An isoleucine, set with a tyrosine between two prolines in a loop, was the landmark of this site on a CENP-V/GFA domain-containing protein from Gammaproteobacteria. The binder was a nanobody, numbered here sequentially along the chain rather than by an antibody scheme. All structures and outcomes came from a structure prediction model, and none was tested experimentally.

The target sequence: MRYIGSCHCQKIKFACEFELKQPTICNCSYCTKRHTILHIVDEIKIYEGKKDLTSYTFNKMKGVHHFCKHCGIFIYSIPPEPIYPYAISLCTLDKCDWEHLPLFHFEGRSL

The starting nanobody: QVQLVESGGGLVQPGRSLRLSCAASGYTFSYPLMAWYRQAPGKQRELVASILDSGRTMYADSVKGRFTISRDNGKNTVYLQMNSLKPEDTAVYYCNVNLSDYWGQGTQVTVSS

Structure prediction before any mutation:
């Protein structure tokens, strides 16, 4: 299914295509502060506001987290090792009914 | 809930091939991400290969061109075809689904002359 998403200030608009299967919550030190619902996706297409993305890395620059530099909304991340291409915030997607699915709890604090 | 059963390991000579299988159960949909890891004695568990339900694959540099990951979404089963095996491929091989902290017993692969 194709989904459209945006940050709160609407400067960043993007699309991704995936099957909604396993909404994920992570308890690593970063995720416990940002609180979002994650999903692995093959691709993300930023069709508006690429220049408004900025990034954050930690733990020896292993993963890269992209968010809106104006409103602070997290959009997507690239993992530190090439196990999957992207993880996105389901909370930024229009008409995405992840709430009807069980949440998978990933133990990120063990990394 | 999630059960992972790895199989297909063994003792082989360098240059030979093995095919690993892992059946995953306890989930009603195909898993978005399935992966193989390996752990040699005294080393950290490392990613070998991963595959998305779309069929997109990724490999560690050390196995690229020699190993092939595949999956059967209908059976929630992931495979690892290991060709041109080297002594440094000796390890216990584990499958994993969707980055879970759930691990099976693994399957031993030993490459030795």
């Amino acid at each position: 299914m194709r989904y459209i998403g945006s940050c709160h200030c609407q400067k960043i608009k993007f699309a991704c295509e995936f099957e909604l299967k396993q909404p994920t919550i992570c308890n690593c030190s970063y995720c416990t502060k940002r609180h979002t619902i994650l999903h692995i996706v093959d691709e993300i297409k930023i069709y508006e506001g690429k220049k408004d993305l900025t990034s954050y890395t930690f733990n020896k620059m292993k993963g890269v987290h992209h968010f809106c530099k104006h409103c602070g909304i997290f959009i997507y991340s690239i993992p530190p090792e090439p196990i999957y291409p992207y993880a996105i915030s389901l909370c930024t997607l229009d008409k995405c009914d992840w709430e009807h699915l069980p949440l998978f709890h990933f133990e990120g604090r063990s990394l | 809930q999630v059960q992972l059963v790895e199989s297909g390991g063994g003792l082989v000579q360098p240059g030979r091939s093995l095919r690993l299988s892992c059946a995953a159960s306890g989930y009603t949909f195909s898993y978005p991400l399935m992966a193989w890891y390996r752990q040699a004695p005294g080393k950290q568990r490392e990613l070998v290969a991963s595959i998305l339900d779309s069929g997109r694959t990724m490999y560690a540099d050390s196995v690229k061109g020699r190993f092939t990951i595949s999956r059967d979404n209908g059976k929630n089963t992931v495979y690892l075809q290991m060709n041109s095996l080297k002594p440094e491929d000796t390890a216990v091989y584990y499958c994993n689904v969707n980055l879970s902290d759930y691990w099976g017993q693994g399957t031993q692969v030993t490459v030795s002359s």

That isoleucine, the target's I83, initially lay against binder residues from the framework and all three CDRs. Nearby, CDR1 reached the target's K21, CDR2 its D42, and CDR3 its F104 and F106. Each variant was built on the best design so far, the parent, and compared with it.

The binder bearing N98->V in CDR3 was predicted to stick to the target better than the starting design. The asparagine had packed against and hydrogen-bonded to the target's Q22. Valine held Q22 through its own backbone and turned its side chain to I40, I83 and Y84, a hydrophobic patch that presumably suited it better than an amide. CDR1 also gained contacts with K21 and F104, although the binder's S50 and L99 stopped packing on I83. This became the parent.

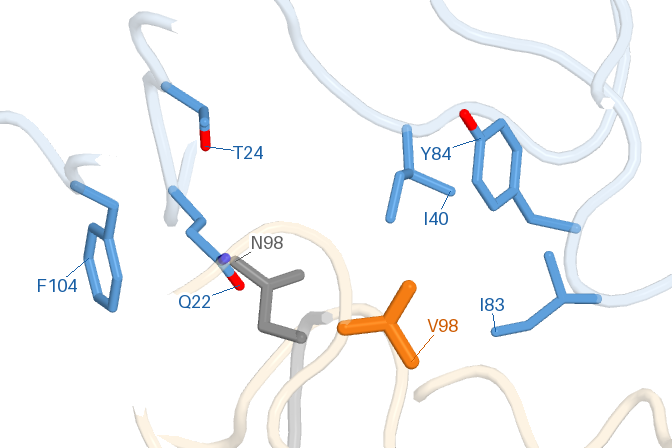
N98->V near the target's Q22, I40, I83 and Y84, with the old side chain gray, the new one orange and target residues blue. The close-ups each come from a single predicted structure, whose polar contacts are dashed; a bond that most other predictions lack is treated as absent in the text.

P32->S/R56->L, when compared with the parent, produced looser predicted binding. In CDR1 the proline had rested on the target's K21, Q22 and H39, while in CDR2 the arginine had paired with D42 and lain against P85. The model could not place the variant reliably, so the loss could not be assigned to either mutation.

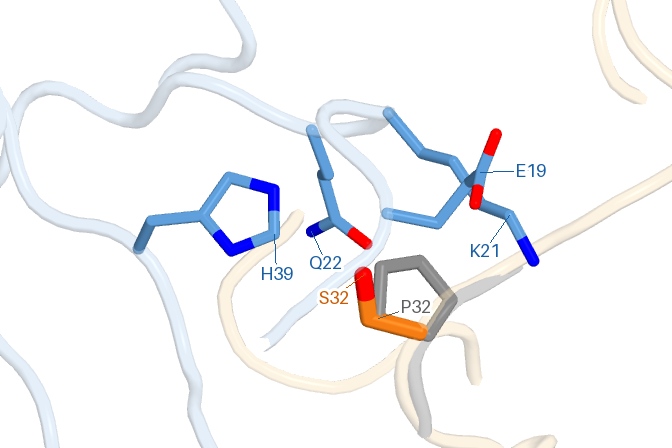
P32->S with the target's E19, K21, Q22 and H39.

For the Y31->F/M58->W variant, the computed strength of binding grew. CDR1 residue 31 stayed on the target's F104 without its hydroxyl. In CDR2, methionine had spanned I83, Y84 and P85, whereas tryptophan lay on P82, and the binder's L52 left P85. Aromatic rings often stack well on proline, but neither mutation was tested alone. Both were carried forward.

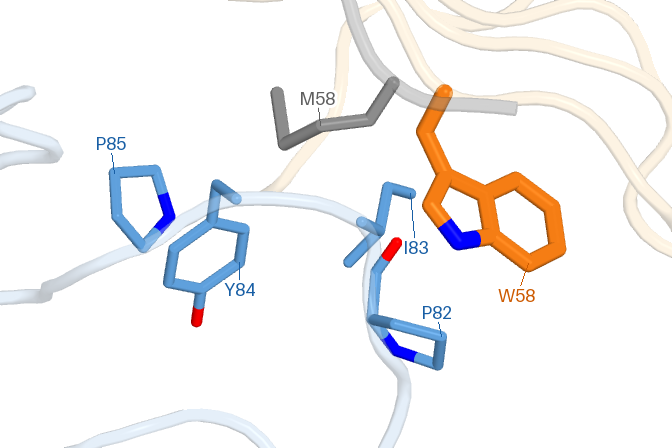
M58->W beside the target's P82, I83, Y84 and P85.

In silico, the affinity of the CDR1 variant L33->I was on par with the parent's. Isoleucine met the same target residues as leucine, I40, I83 and Y84, and the binder's S100 picked up F104. Moving the branch point apparently mattered little, and the parent was kept.

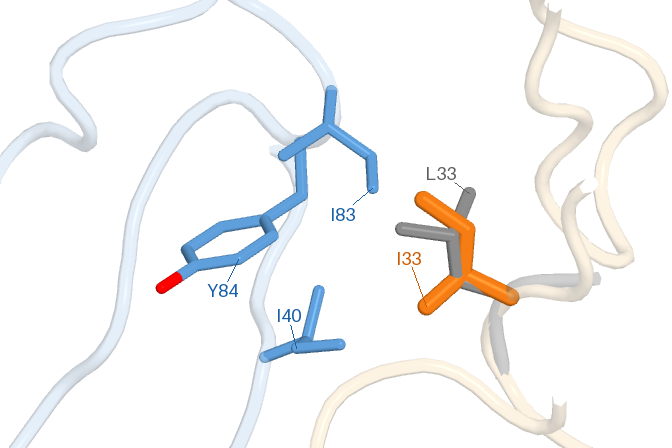
L33->I facing the target's I40, I83 and Y84.

The binder carrying D53->N in CDR2 was expected to hold the target less well than the parent. Aspartate had formed a salt bridge with the target's K21, but the similarly sized, neutral asparagine found no lasting partner. The binder's S30 also lost its hydrogen bond to K21, and Y27 left P102. The charge probably helped organize the contacts around that lysine.

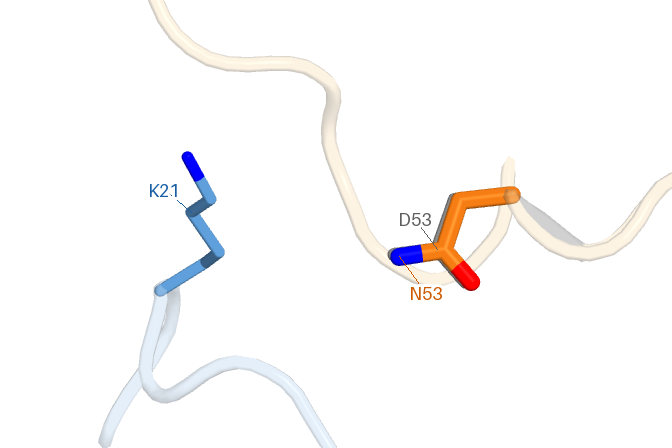
D53->N with the target's K21.

R56->D/V97->M gave much looser modelled binding than the parent. The arginine had been salt-bridged to the target's D42, and the CDR3 valine had only grazed Q22. No trustworthy pose emerged. An aspartate facing D42 could have been repelled, or methionine could have crowded CDR3, but the pair left that open.

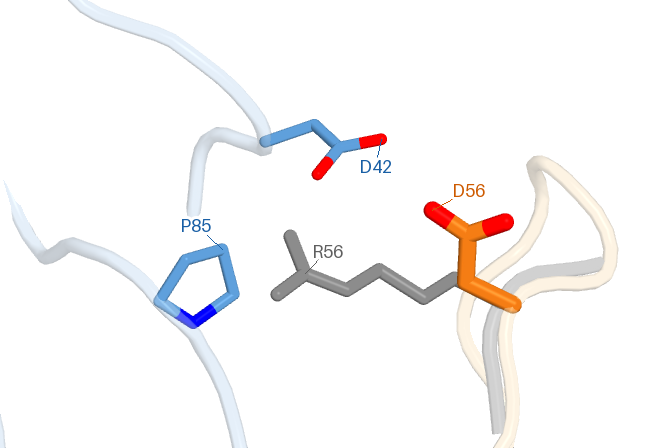
R56->D, laid onto the parent's pose, with the target's D42 and P85.

With Y27->R/S30->T in CDR1, the predicted strength of binding shrank. Tyrosine had hydrogen-bonded to the backbone of the target's K21 and packed on P102 and F104, of which arginine kept only P102. Threonine bonded to K21 through its own backbone, and the binder's F29 gained F104. Either the new positive charge near a lysine or the altered hydrogen bonding might have been responsible.

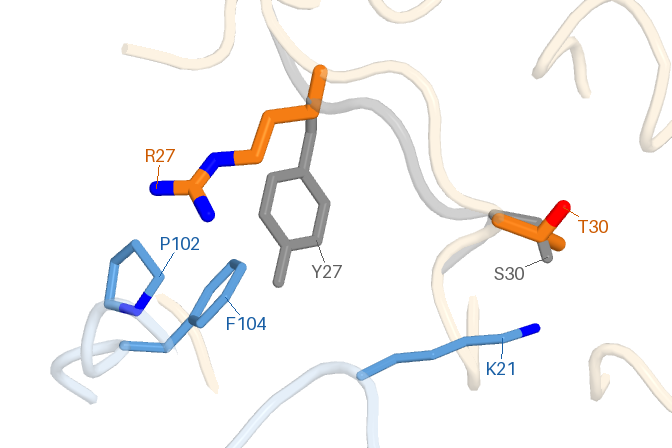
Y27->R/S30->T with the target's K21, P102 and F104.

The computed affinity of L33->F/S50->D declined steeply relative to the parent. Leucine had lain against the target's I40, I83 and Y84, and the CDR2 serine had hydrogen-bonded to the I83 backbone. The variant's position on the target was uncertain. A larger ring might not have fitted, and a carboxylate would have been costly to bury beside I83, so either mutation was a plausible cause.

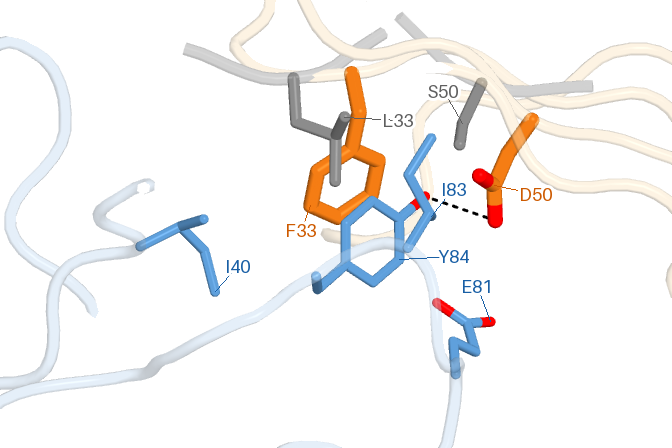
L33->F/S50->D near the target's I40, E81, I83 and Y84.

The binder bearing L99->F in CDR3 was predicted to stick about as well as the parent. Leucine had packed on the target's I40, Y84 and F106, with backbone hydrogen bonds to Q22 and T24. The ring added packing on T24 and A87 but lost the bond to T24. Elsewhere the binder's L52 regained P85, while V98 left I83 and Y84, and R56 lost its salt bridge. Gains and losses seemed to cancel, and leucine stayed.

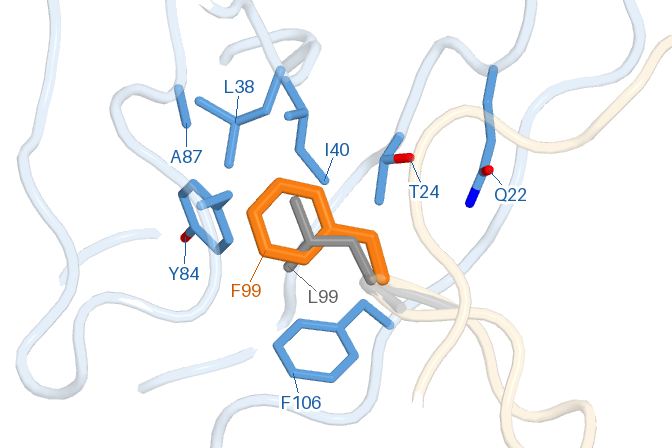
L99->F among the target's Q22, T24, I40, Y84, A87 and F106.

D53->E/V98->H, set against the parent, produced far weaker predicted binding. The first mutation lengthened the acid that paired with the target's K21. The second put a bulkier, polar ring where valine had met I40, I83 and Y84. A poor fit for histidine would agree with the earlier preference for valine over asparagine, but with no dependable pose and both mutations together, that remained a guess.

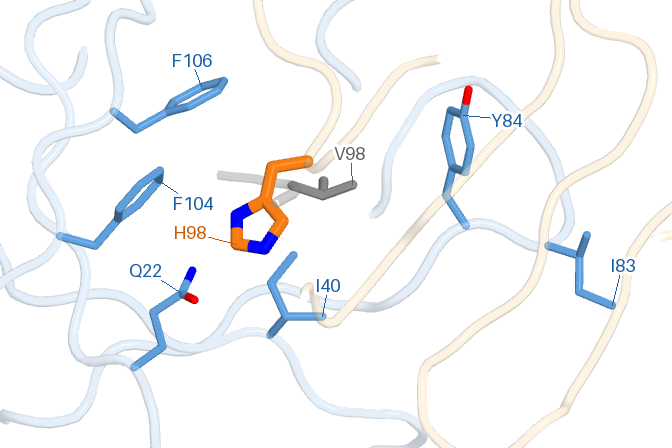
V98->H with the target's Q22, I40, I83, Y84, F104 and F106.

For L33->A, the modelled strength of binding grew substantially. Leucine had touched the target's I40, I83 and Y84, while alanine merely brushed I40. However, the binder's A35 and Y37 now packed on I83, and L47 on E81, although R56 lost its salt bridge to D42. Removing bulk probably let the target's loop settle against the nanobody's framework, something the equally large isoleucine could not have offered. This became the parent.

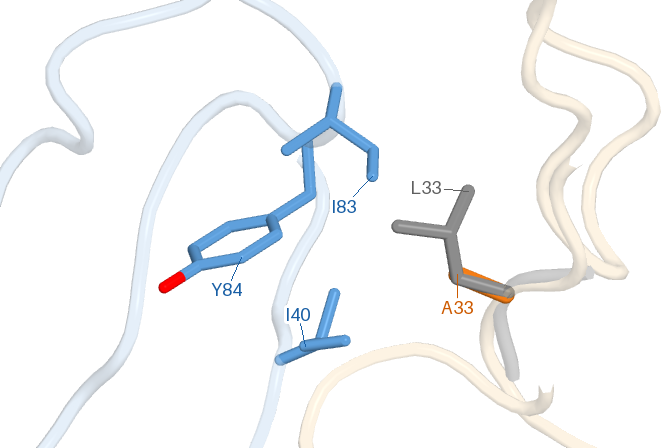
L33->A facing the target's I40, I83 and Y84.

In silico, the affinity of V97->L fell below that of the new parent. Valine had hardly reached the target's Q22, whereas leucine packed on both Q22 and F104. The binder's F29 lost L101, while D53 moved away from the like charge of D42. The contacts did not clearly explain the decline, though the longer side chain may have nudged CDR1.

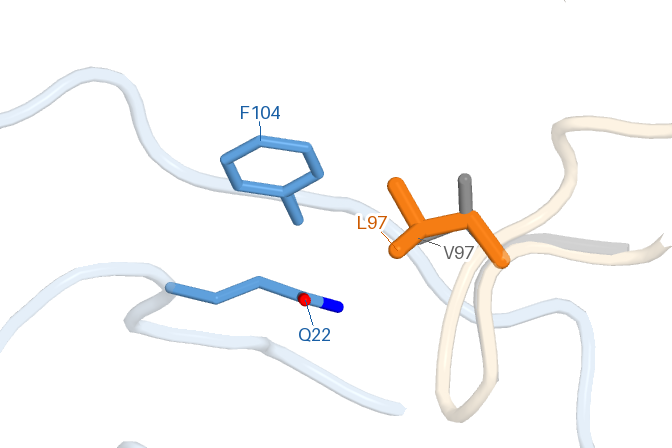
V97->L with the target's Q22 and F104.

The binder with Y27->V was expected to grip the target as well as the parent did. Valine gave up the tyrosine's hydrogen bond to the target's K21 and its packing on P102 and F104, and the binder's F29 lost L101. Those contacts seemed dispensable, which suggested that the Y27->R/S30->T result reflected more than a missing ring. Tyrosine was retained.

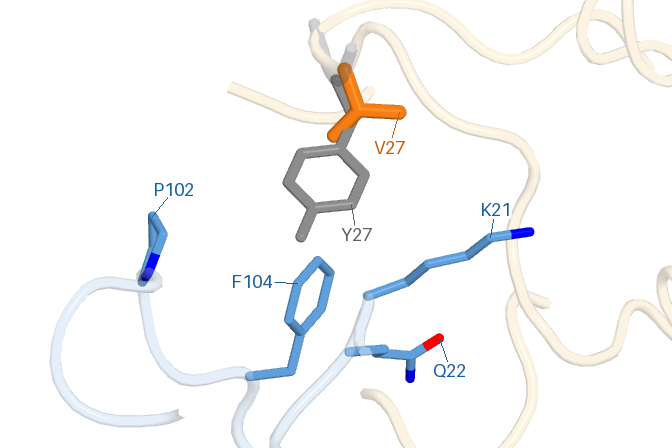
Y27->V near the target's K21, Q22, P102 and F104.

S54->F in CDR2 produced looser computed binding than the parent. Serine had hydrogen-bonded to the target's D42, whereas phenylalanine only skimmed D42 and E19. The binder's R56 also lost its bond to the D42 backbone and its packing on P85. This acidic edge apparently suited a small hydroxyl better than a large nonpolar ring.

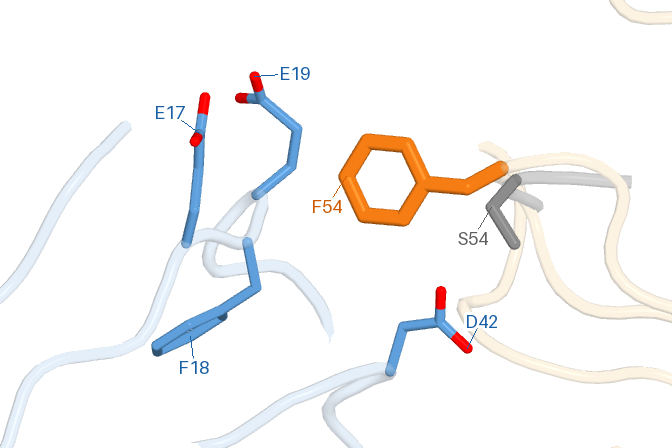
S54->F beside the target's E17, F18, E19 and D42.

For P32->S on its own, the predicted strength of binding shrank sharply. Proline had packed against the target's K21, Q22 and H39, and the serine variant could not be placed with any certainty. The ring likely supplied both a nonpolar surface and a stiff CDR1 backbone. Losing it could also have accounted for the P32->S/R56->L result, albeit on a different parent.

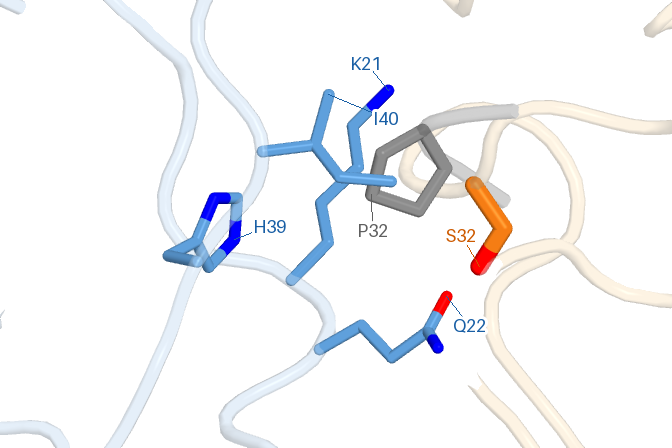
P32->S, laid onto the parent's pose, with the target's K21, Q22, H39 and I40.

The modelled affinity of L99->I dropped far below the parent's. Isoleucine still packed on the target's T24, I40 and F106, but lost Y84 and both backbone hydrogen bonds, to Q22 and T24. The binder's V98 and D101 also lost their backbone bonds, to Q22 and H105 respectively. Since phenylalanine had been tolerated, size was an unlikely cause, and branching at the beta carbon more probably distorted the CDR3 backbone.

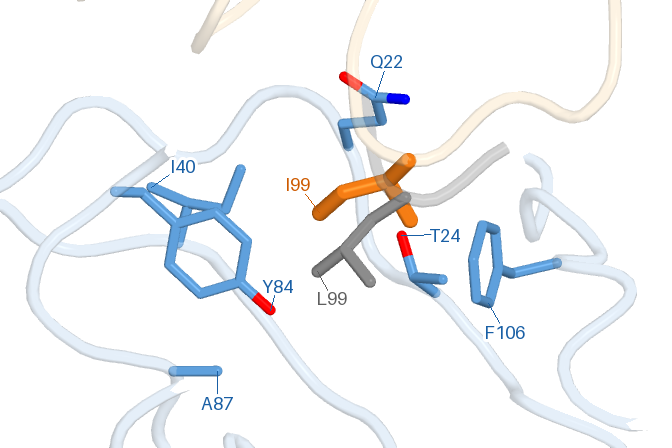
L99->I among the target's Q22, T24, I40, Y84, A87 and F106.

The best design overall was therefore the L33->A variant, carrying Y31->F/L33->A/M58->W/N98->V relative to the start. It was predicted to bind far better than the starting nanobody, with a confidently modelled interface.

Its sequence: QVQLVESGGGLVQPGRSLRLSCAASGYTFSFPAMAWYRQAPGKQRELVASILDSGRTWYADSVKGRFTISRDNGKNTVYLQMNSLKPEDTAVYYCNVVLSDYWGQGTQVTVSS

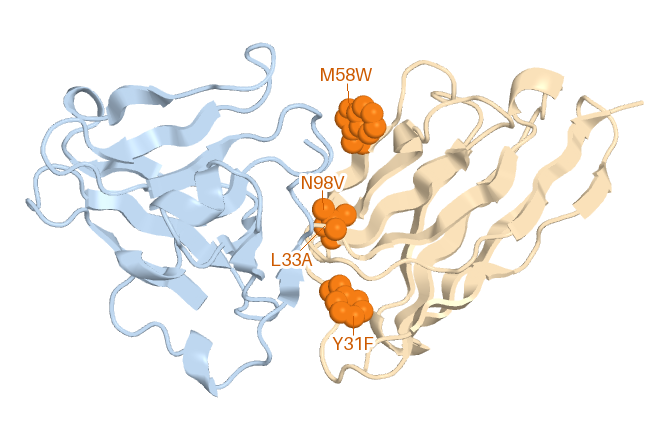
The final complex, with the target pale blue, the binder pale orange and the side chains that differ from the start as orange spheres.

The predictions favored a binder that covered the target's I40, I83, Y84 and F106 with hydrophobic CDR3 side chains: valine at 98, and leucine or phenylalanine at 99, with their backbone free to hydrogen-bond to Q22. They favored alanine at binder position 33, apparently leaving room for I83 to meet A35, Y37 and L47. Around the target's K21 they preferred the binder's rigid P32 and charged D53, and beside D42 its small, polar S54. The binder's F31 and W58, lying on F104 and P82, were supported only as a pair, while Y27 was replaceable by valine. The changes to avoid were beta branching at 99, leucine at 97, a large ring at 54, and loss of the proline at 32 or the charge at 53. Additional contacts alone were a poor guide, since the predicted gain from shrinking residue 33 exceeded that from any attempt to enlarge a side chain.